# Nanobody Against a Phosphoesterase: Problems and Solutions

The target is a phosphoesterase, possibly one domain of it, and the binder is a nanobody, a single antibody domain whose loops CDR1, CDR2 and CDR3 do most of the recognition. Residues are numbered sequentially along each chain as shown.

Target sequence: MIRILCLGDNHIPYRAKNTPKQIVNHLATLTKTELFDYTLFTGDLIMCPELIVLLKSKTKKKRFFSVLGNMDYHYGNRDSPIYHQLNLVFNTSDKIFIGLTHGSQIRPRGDHVQLEKFAIEKKINVIVSGHTHKEEVFLTKNGTLLINPGSATGAWSFVASGIPSFILLSINESNKEIHINLFQVQKNSRELMTLNFDFTFRNSKIL

Starting binder sequence: DVQLQASGGGSVQAGGSLRLSCVASQNLDSFYLMGWYRQVPGSQRERVALIANDATHLAGSVEGRFTISRDNAKNSIYLQMNNLKPEDSAVYYCRAFDGGDYWGQGTQVTVSS

This is the structural model for those sequences.
């Protein structure tokens, strides 16, 4: 089982003070016995080295990847690439390709057709994007998986959900199952709400 | 209630070294992040160094001169400060974060020209 943390759009300190305790505590729970195989950070952290050090401590060595968000650029942080790709291999030798982008180039924001077009141009099966602050799991008719972890702080944007959230993407190398856990903060609970999505990979498509 | 005890401050000449220690009243595994911050009178506290398990971060102004480490058996983190400069003079605070935000009382570092 390959475990991939997807998280971003924290906007600390200018739109949110801290990452919620419920999220930080749940990251500890998810890594109690094993670190994440990868972390894909969608960008727009802004200025919070505390979070980056925490996320790196929960991820296998040299497997934390971040992309540049539009507000990162605005505040002069240009150290991350604009795109990153994971190429994973099943036990059958079939490959699945996962792209990471902030998604600020997608017009209108979060548009599924434009996200799928980007994924087809990059020849990827899964696109992990942010920018909208609206957590989402969507499978296109052509078998492209569009995922957005939302904002880990619930930071504002024009289409934001306002719900602090993140995603765990799990890929079973043996049977080609794909599991997504979308975690959302609940206002009156220490526990997160979890939405579960299950897919399979076949013939270079997600079903 | 979490207590953090910072020590190891003092006066040194420029180019000297000091080692700061922070002892926690709880097992370090109770905290997902610890670090060192410093403050000059009239200024905000600034981040110096962070540690979470094996992951570390150093402020650009101290990178290459300072090292942060932890010893879980002693419930302690350390800041090794080498090649000290007058601009490193400040009160140094340790911090721990478990969802709450805990600060030590601080230890003074003074670097003479």
């Amino acid at each position: 089982m390959i475990r991939i943390l997807c998280l971003g759009d924290n906007h600390i300190p200018y739109r949110a003070k801290n990452t919620p305790k419920q999220i930080v505590n749940h990251l500890a729970t998810l890594t109690k016995t094993e670190l994440f195989d990868y972390t894909l950070f969608t960008g727009d952290l802004i200025m919070c080295p505390e979070l980056i050090v925490l996320l790196k401590s929960k991820t296998k060595k040299k497997r934390f990847f971040s992309v540049l968000g539009n507000m990162d650029y605005h505040y002069g942080n240009r150290d991350s690439p604009i795109y990153h790709q994971l190429n994973l291999v099943f036990n059958t030798s079939d490959k699945i390709f996962i792209g990471l982008t902030h998604g600020s180039q997608i017009r209108p924001r979060g548009d599924h057709v434009q996200l799928e077009k980007f994924a087809i141009e990059k020849k990827i099966n899964v696109i992990v994007s942010g920018h909208t602050h609206k957590e989402e799991v969507f499978l296109t008719k052509n078998g492209t998986l569009l995922i957005n972890p939302g904002s880990a702080t619930g930071a504002w944007s024009f289409v934001a959900s306002g719900i602090p959230s993140f995603i765990l993407l799990s890929i079973n190398e043996s049977n080609k199952e794909i599991h997504i856990n979308l975690f959302q903060v609940q206002k009156n609970s220490r526990e997160l709400m979890t939405l579960n999505f299950d897919f399979t990979f076949r013939n270079s498509k997600i079903l | 209630d979490v207590q953090l005890q910072a020590s190891g401050g003092g006066s040194v000449q420029a180019g000297g070294s000091l080692r700061l220690s922070c002892v926690a009243s709880q097992n370090l595994d109770s905290f997902y992040l610890m670090g060192w911050y410093r403050q000059v009178p009239g200024s905000q506290r600034e981040r110096v160094a962070l540690i979470a398990n094996d992951a570390t971060h150093l402020a650009g102004s101290v990178e290459g001169r300072f090292t942060i480490s932890r010893d879980n058996a002693k419930n302690s983190i350390y800041l090794q400060m080498n090649n000290l400069k007058p601009e490193d003079s400040a009160v140094y605070y340790c911090r721990a974060f478990d969802g709450g935000d805990y600060w030590g009382q601080g230890t003074q570092v003074t670097v003479s020209s």

The structures here are computer models, and every verdict on binding is a prediction drawn from a score of the modeled interface, not a measurement.

The site lies on target helices. It offers greasy side chains (Val24, Val53, Leu54), an acid (Glu50), a base (Lys21) and small or polar neighbors (Asn25, Ala28, Pro49, Lys56, Ser57). In the starting model, binder Leu33 and Leu50 cover Val53 and Glu50, Tyr32 rests on Val24 and Leu54, and Arg47 and Arg95 pair with Glu50. This start is the first working design.

## Trial 1

Problem: Two mutations arrive together, tyrosine 32 to glutamate in CDR1 and leucine 50 to asparagine in CDR2. How does the pair compare with the working design?

Solution: It is far inferior by the score, so the start stands. Tyr32 had covered target Val24 and Leu54, while Leu50 had covered Pro49, Glu50 and Val53. The variant yields no reliable model of either new side chain. Probably a charged and a polar group suit this greasy surface poorly, but the two effects cannot be separated.

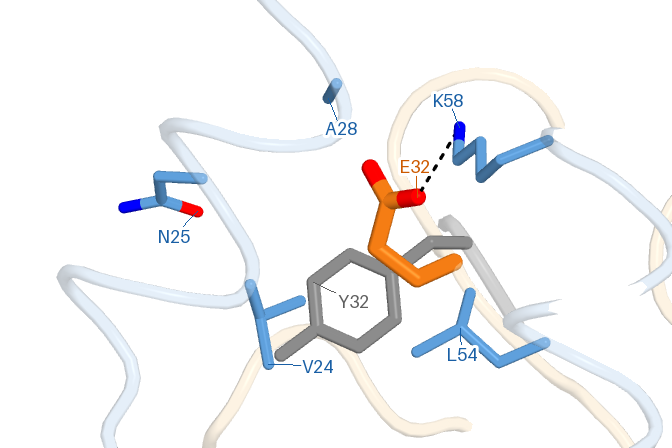
Close-up of tyrosine 32 to glutamate, with the old side chain in gray, the new one in orange and the target's Val24, Asn25, Ala28, Leu54 and Lys58 in blue. Dashes in these pictures mark polar contacts in a single prediction; the description keeps to bonds found in a majority of the models.

## Trial 2

Problem: Isoleucine 51, in CDR2, becomes tyrosine. Does a large aromatic ring serve here?

Solution: The mutation is inferior by the score and is dropped. Ile51 had only grazed target Val53, and the tyrosine cannot be placed with confidence. So little contact was at stake that the interface hardly explains the result; the added bulk may disturb the loop.

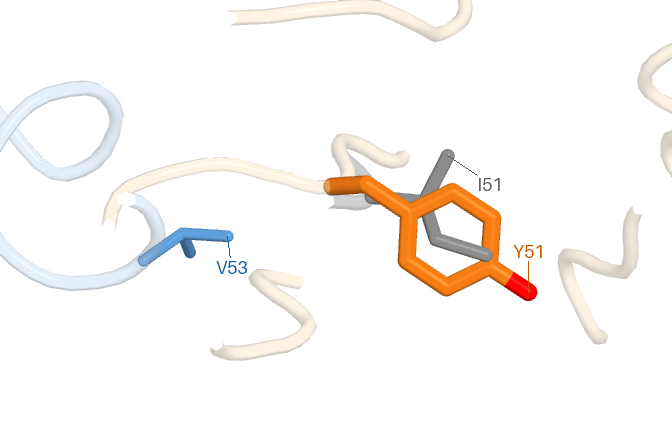
Isoleucine 51 to tyrosine, laid onto the earlier design's pose, near target Val53.

## Trial 3

Problem: Aspartate 29, in CDR1, becomes leucine, trading a negative charge for a greasy side chain. What follows?

Solution: This variant is superior by the score, and leucine 29 joins the working design. Neither the old residue nor the new one holds a steady contact with the target. The visible change is at binder Tyr32, which gains a hydrogen bond to target Asn25 and packing against Ala28. Any benefit may therefore be indirect, though the contacts do not show how.

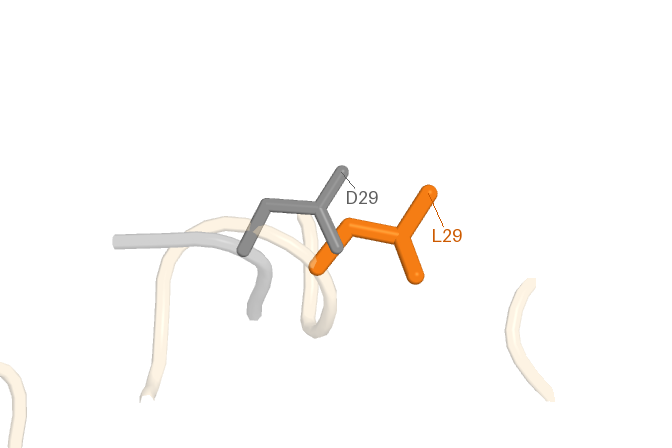
Close-up of aspartate 29 to leucine, with no target residue near enough to be drawn.

## Trial 4

Problem: Within CDR2, leucine 50 becomes glutamine and asparagine 53 becomes arginine. Can the loop take both?

Solution: By the score the pair is far inferior, and the working design keeps Leu50 and Asn53. Leu50 had packed against target Pro49, Glu50 and Val53; Asn53 had merely brushed Ser57. Neither replacement has a dependable modeled position. Losing a greasy side chain beside Val53 is a likely cost, but arginine 53 could share the blame.

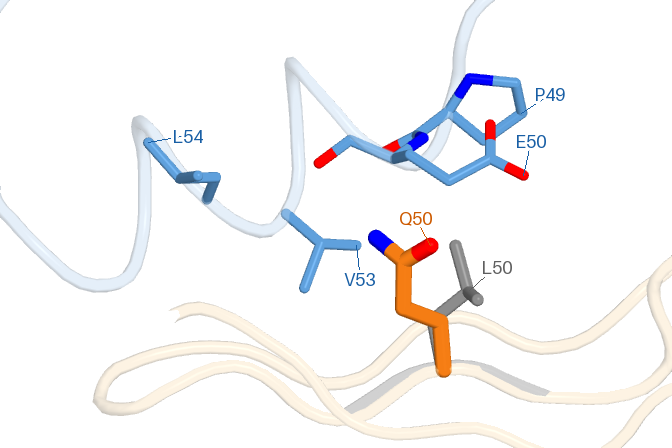
Leucine 50 to glutamine, laid onto the earlier design's pose, with target Pro49, Glu50, Val53 and Leu54.

## Trial 5

Problem: In CDR3, phenylalanine 97 becomes valine and glycine 99 becomes glutamine. Is the new pair an improvement?

Solution: No, it is far inferior by the score, and both mutations are discarded. Phe97 had lightly touched target Val24, and valine loses even that. Gln99 does pack against Asn25, where glycine had made only slight contact with Asn25 and Lys21. Meanwhile binder Leu33 lets go of Val53. That lost greasy contact may outweigh the one gained, whichever mutation causes it.

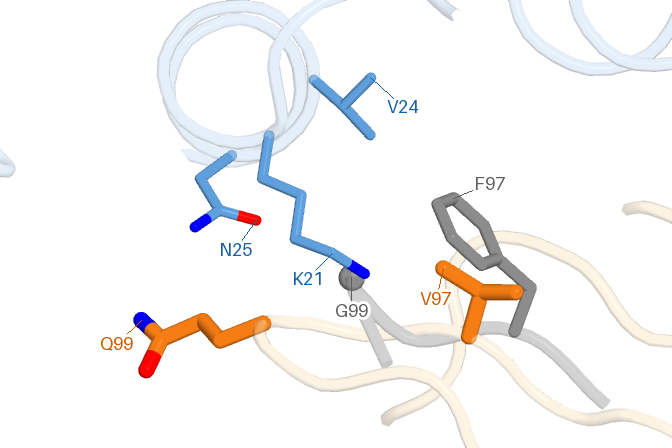
Close-up of phenylalanine 97 to valine and glycine 99 to glutamine, with target Lys21, Val24 and Asn25.

## Trial 6

Problem: Glycine 99, in CDR3, becomes glutamate on its own. Target Lys21 is positive, so does a negative charge pay off?

Solution: The result is far inferior by the score, and glycine stays. Gly99 had only light contact with Lys21 and Asn25, and the glutamate has no trustworthy placement. An attractive opposite charge is evidently not enough in the model; a likely reason is that this spot has little tolerance for a side chain larger than glycine's.

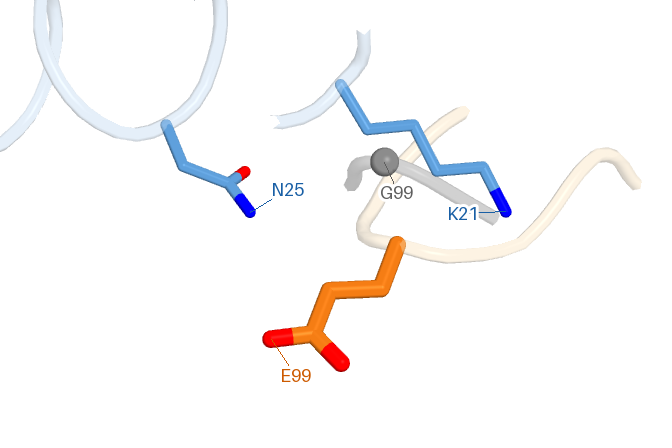
Close-up of glycine 99 to glutamate, with target Lys21 and Asn25.

## Trial 7

Problem: Leucine 33, in CDR1, is cut back to alanine. How much does its size matter?

Solution: A great deal, it seems: the variant is far inferior by the score, and leucine is retained. Leu33 had packed against target Glu50 and Val53, whereas Ala33 cannot be positioned reliably. Alanine is still greasy but much smaller, so it probably leaves part of that surface uncovered.

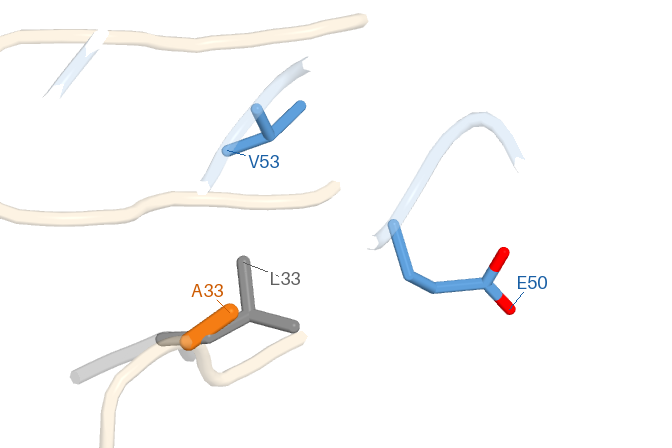
Close-up of leucine 33 to alanine, with target Glu50 and Val53.

## Trial 8

Problem: Phenylalanine 97 becomes lysine and aspartate 98 becomes histidine, both in CDR3. What do the two do together?

Solution: They leave the design inferior by the score, and neither is kept. The old residues had made only faint contact, Phe97 with target Val24 and Asp98 with Asn25, and the new ones make none that is steady. The larger losses are in CDR1: Tyr32 gives up its hydrogen bond to Asn25 and its packing on Ala28, and Leu33 its hold on Val53. Altered CDR3 chemistry may unsettle its neighbors, but the pair hides which mutation does so.

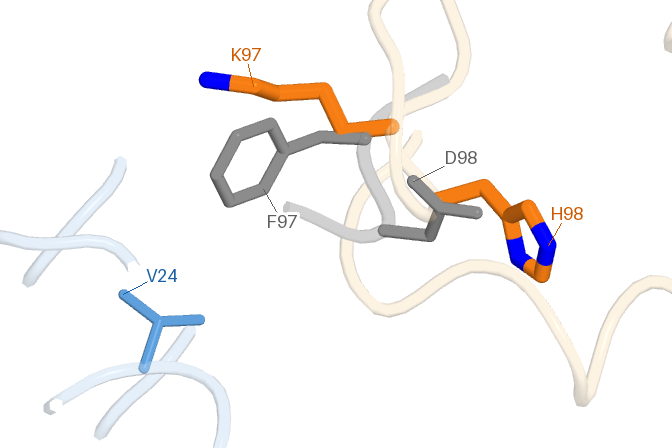
Close-up of phenylalanine 97 to lysine and aspartate 98 to histidine, with target Val24.

## Trial 9

Problem: Alanine 52, in CDR2, becomes threonine, a modest step up in size and polarity. Is it tolerated?

Solution: The mutation proves far inferior by the score, so alanine remains. Ala52 had packed against target Val53, and Thr52 has no confident placement. The likeliest reading is that the extra bulk or the polar hydroxyl group fits badly beside Val53.

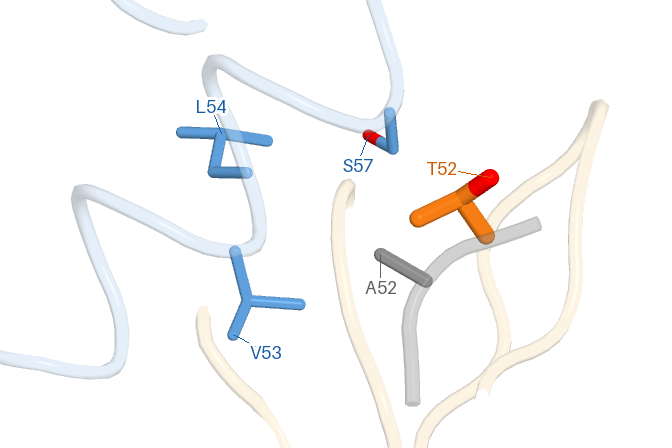
Close-up of alanine 52 to threonine, with target Val53, Leu54 and Ser57.

## Trial 10

Problem: Two CDR2 residues turn polar, leucine 50 to serine and alanine 55 to asparagine. Does the site accept them?

Solution: The double variant is far inferior by the score, and the working design is unchanged. Leu50 had covered target Pro49, Glu50 and Val53, and Ala55 had packed on Lys56 and Ser57. Neither new side chain is modeled with confidence. Less greasy cover is a plausible cause, with the shares of the two mutations unknown.

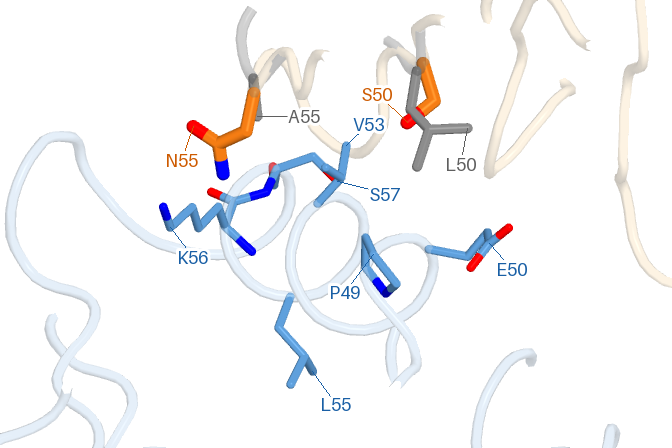
Leucine 50 to serine and alanine 55 to asparagine, laid onto the earlier design's pose, with target Pro49, Glu50, Val53, Leu55, Lys56 and Ser57.

## Trial 11

Problem: Aspartate 98, in CDR3, becomes valine, with Phe97 left alone. Does removing this charge help?

Solution: It does not; the variant is inferior by the score and is set aside. Both aspartate and valine make only marginal contact with target Asn25, so the contacts do not explain the drop.

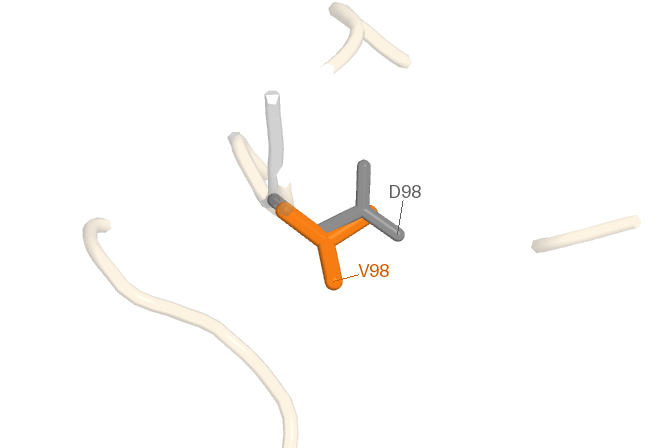
Close-up of aspartate 98 to valine, with no target residue near enough to be drawn.

## Trial 12

Problem: Leucine 33 becomes threonine in CDR1 while leucine 50 becomes isoleucine in CDR2. Can these milder swaps stand in for the two leucines?

Solution: The combination is far inferior by the score, and both leucines stay. They had jointly covered target Glu50 and Val53, with Leu50 also reaching Pro49; neither replacement has a reliable pose. Threonine's smaller, more polar side chain may cover less, yet isoleucine's different shape could matter too.

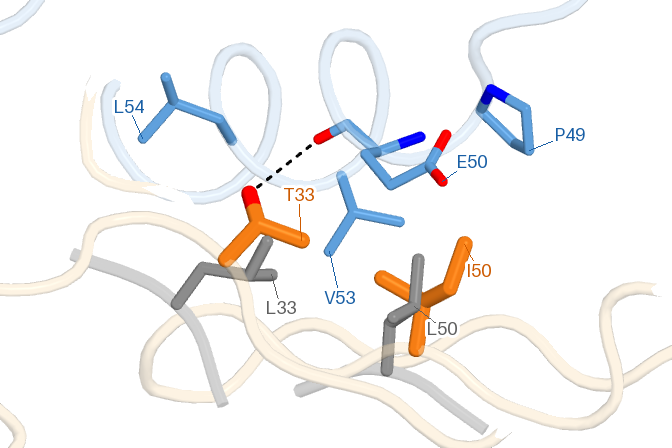
Close-up of leucine 33 to threonine and leucine 50 to isoleucine, with target Pro49, Glu50, Val53 and Leu54.

## Trial 13

Problem: Two aspartates enter, replacing histidine 57 in CDR2 and glycine 100 in CDR3. How do the added negative charges fare?

Solution: The pair is superior by the score, and both aspartates are carried forward. Asp100 forms a salt bridge with target Lys21, which Gly100 had barely met. Asp57 keeps His57's packing on Val53 but loses that on Pro49. Nearby, binder Asp54 now pairs with Lys61, while Arg47 and Arg95 lose their salt bridges to Glu50. New pairings with lysines may offset those losses, though the two mutations are not separated.

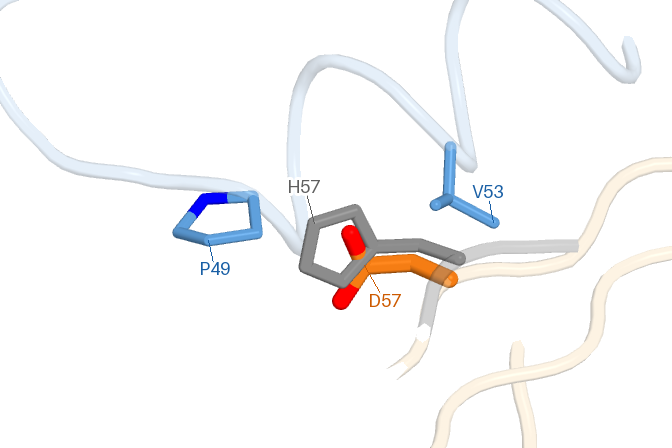
Close-up of histidine 57 to aspartate, with target Pro49 and Val53.

## Trial 14

Problem: Alanine 55, in CDR2, becomes valine, slightly larger and still greasy. Is there a use for the extra size?

Solution: The variant is superior by the score, and valine 55 enters the working design. It keeps alanine's packing on target Lys56 and Ser57 and adds Val53. In exchange, Ala52 loses its packing on Val53 and Asp54 its packing on Lys61. The larger greasy surface probably accounts for the gain.

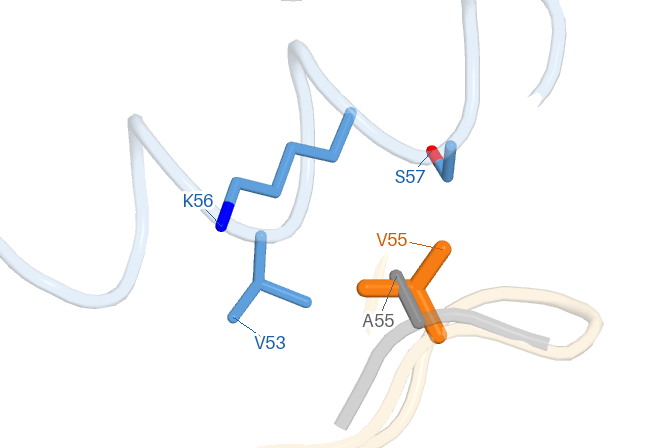
Close-up of alanine 55 to valine, with target Val53, Lys56 and Ser57.

## Trial 15

Problem: Tyrosine 32, in CDR1, becomes lysine. Can a long, positively charged chain replace the aromatic ring?

Solution: The mutation is far inferior by the score, and tyrosine is kept. Lys32 still packs on target Val24 and bonds to Asn25, but it loses Ala28, and binder Phe97 loses Leu54. A charged chain without a ring is probably a poorer cover for this greasy patch.

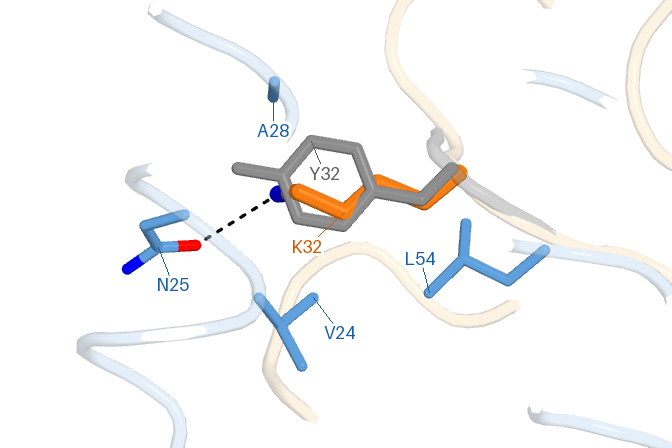
Close-up of tyrosine 32 to lysine, with target Val24, Asn25, Ala28 and Leu54.

## The Final Design

The best design is the one from trial 14. It carries leucine 29, valine 55, aspartate 57 and aspartate 100, and it is far superior to the start by the score.

Final binder sequence: DVQLQASGGGSVQAGGSLRLSCVASQNLLSFYLMGWYRQVPGSQRERVALIANDVTDLAGSVEGRFTISRDNAKNSIYLQMNNLKPEDSAVYYCRAFDGDDYWGQGTQVTVSS

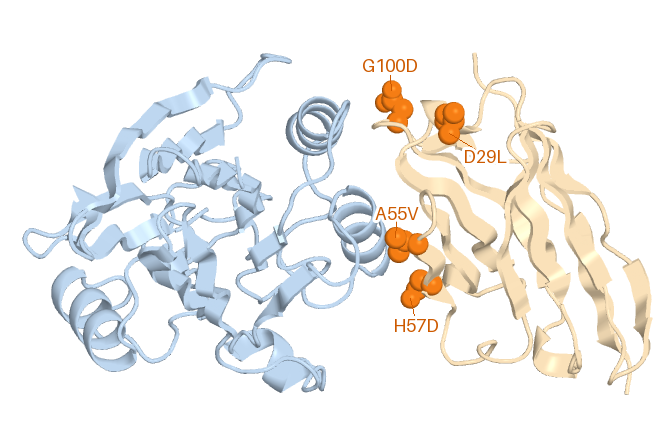
The whole final complex, with the target in pale blue, the binder in pale orange and the side chains that differ from the start as orange spheres.

## What This Target Wants from a Binder

The predictions favor a greasy core around target Val53. Leucine suits position 33: alanine alone is far inferior, and threonine fails in a pair. Leucine also looks best at 50, where asparagine, glutamine, serine and isoleucine all do badly, though always beside a second mutation. Valine suits 55, while 52 is better left as alanine than made threonine.

Position 32 favors tyrosine, which covers Val24 and Ala28 and bonds to Asn25. Lysine alone is far inferior there, and glutamate fails in company. Phenylalanine 97 supports the same patch in the final model, but its replacements were tried only in pairs.

Charge helps only in the right place. Aspartate 100 meets Lys21 and arrives with a gain shared with aspartate 57, yet glutamate at neighboring position 99 is far inferior. Glycine is the safer choice at 99, as are aspartate at 98 and isoleucine at 51. Leucine 29 is favored for reasons the contacts leave open.

The predictions advise against shrinking the central leucines, placing polar or charged groups over the greasy patch, and adding bulk at 52 or 99.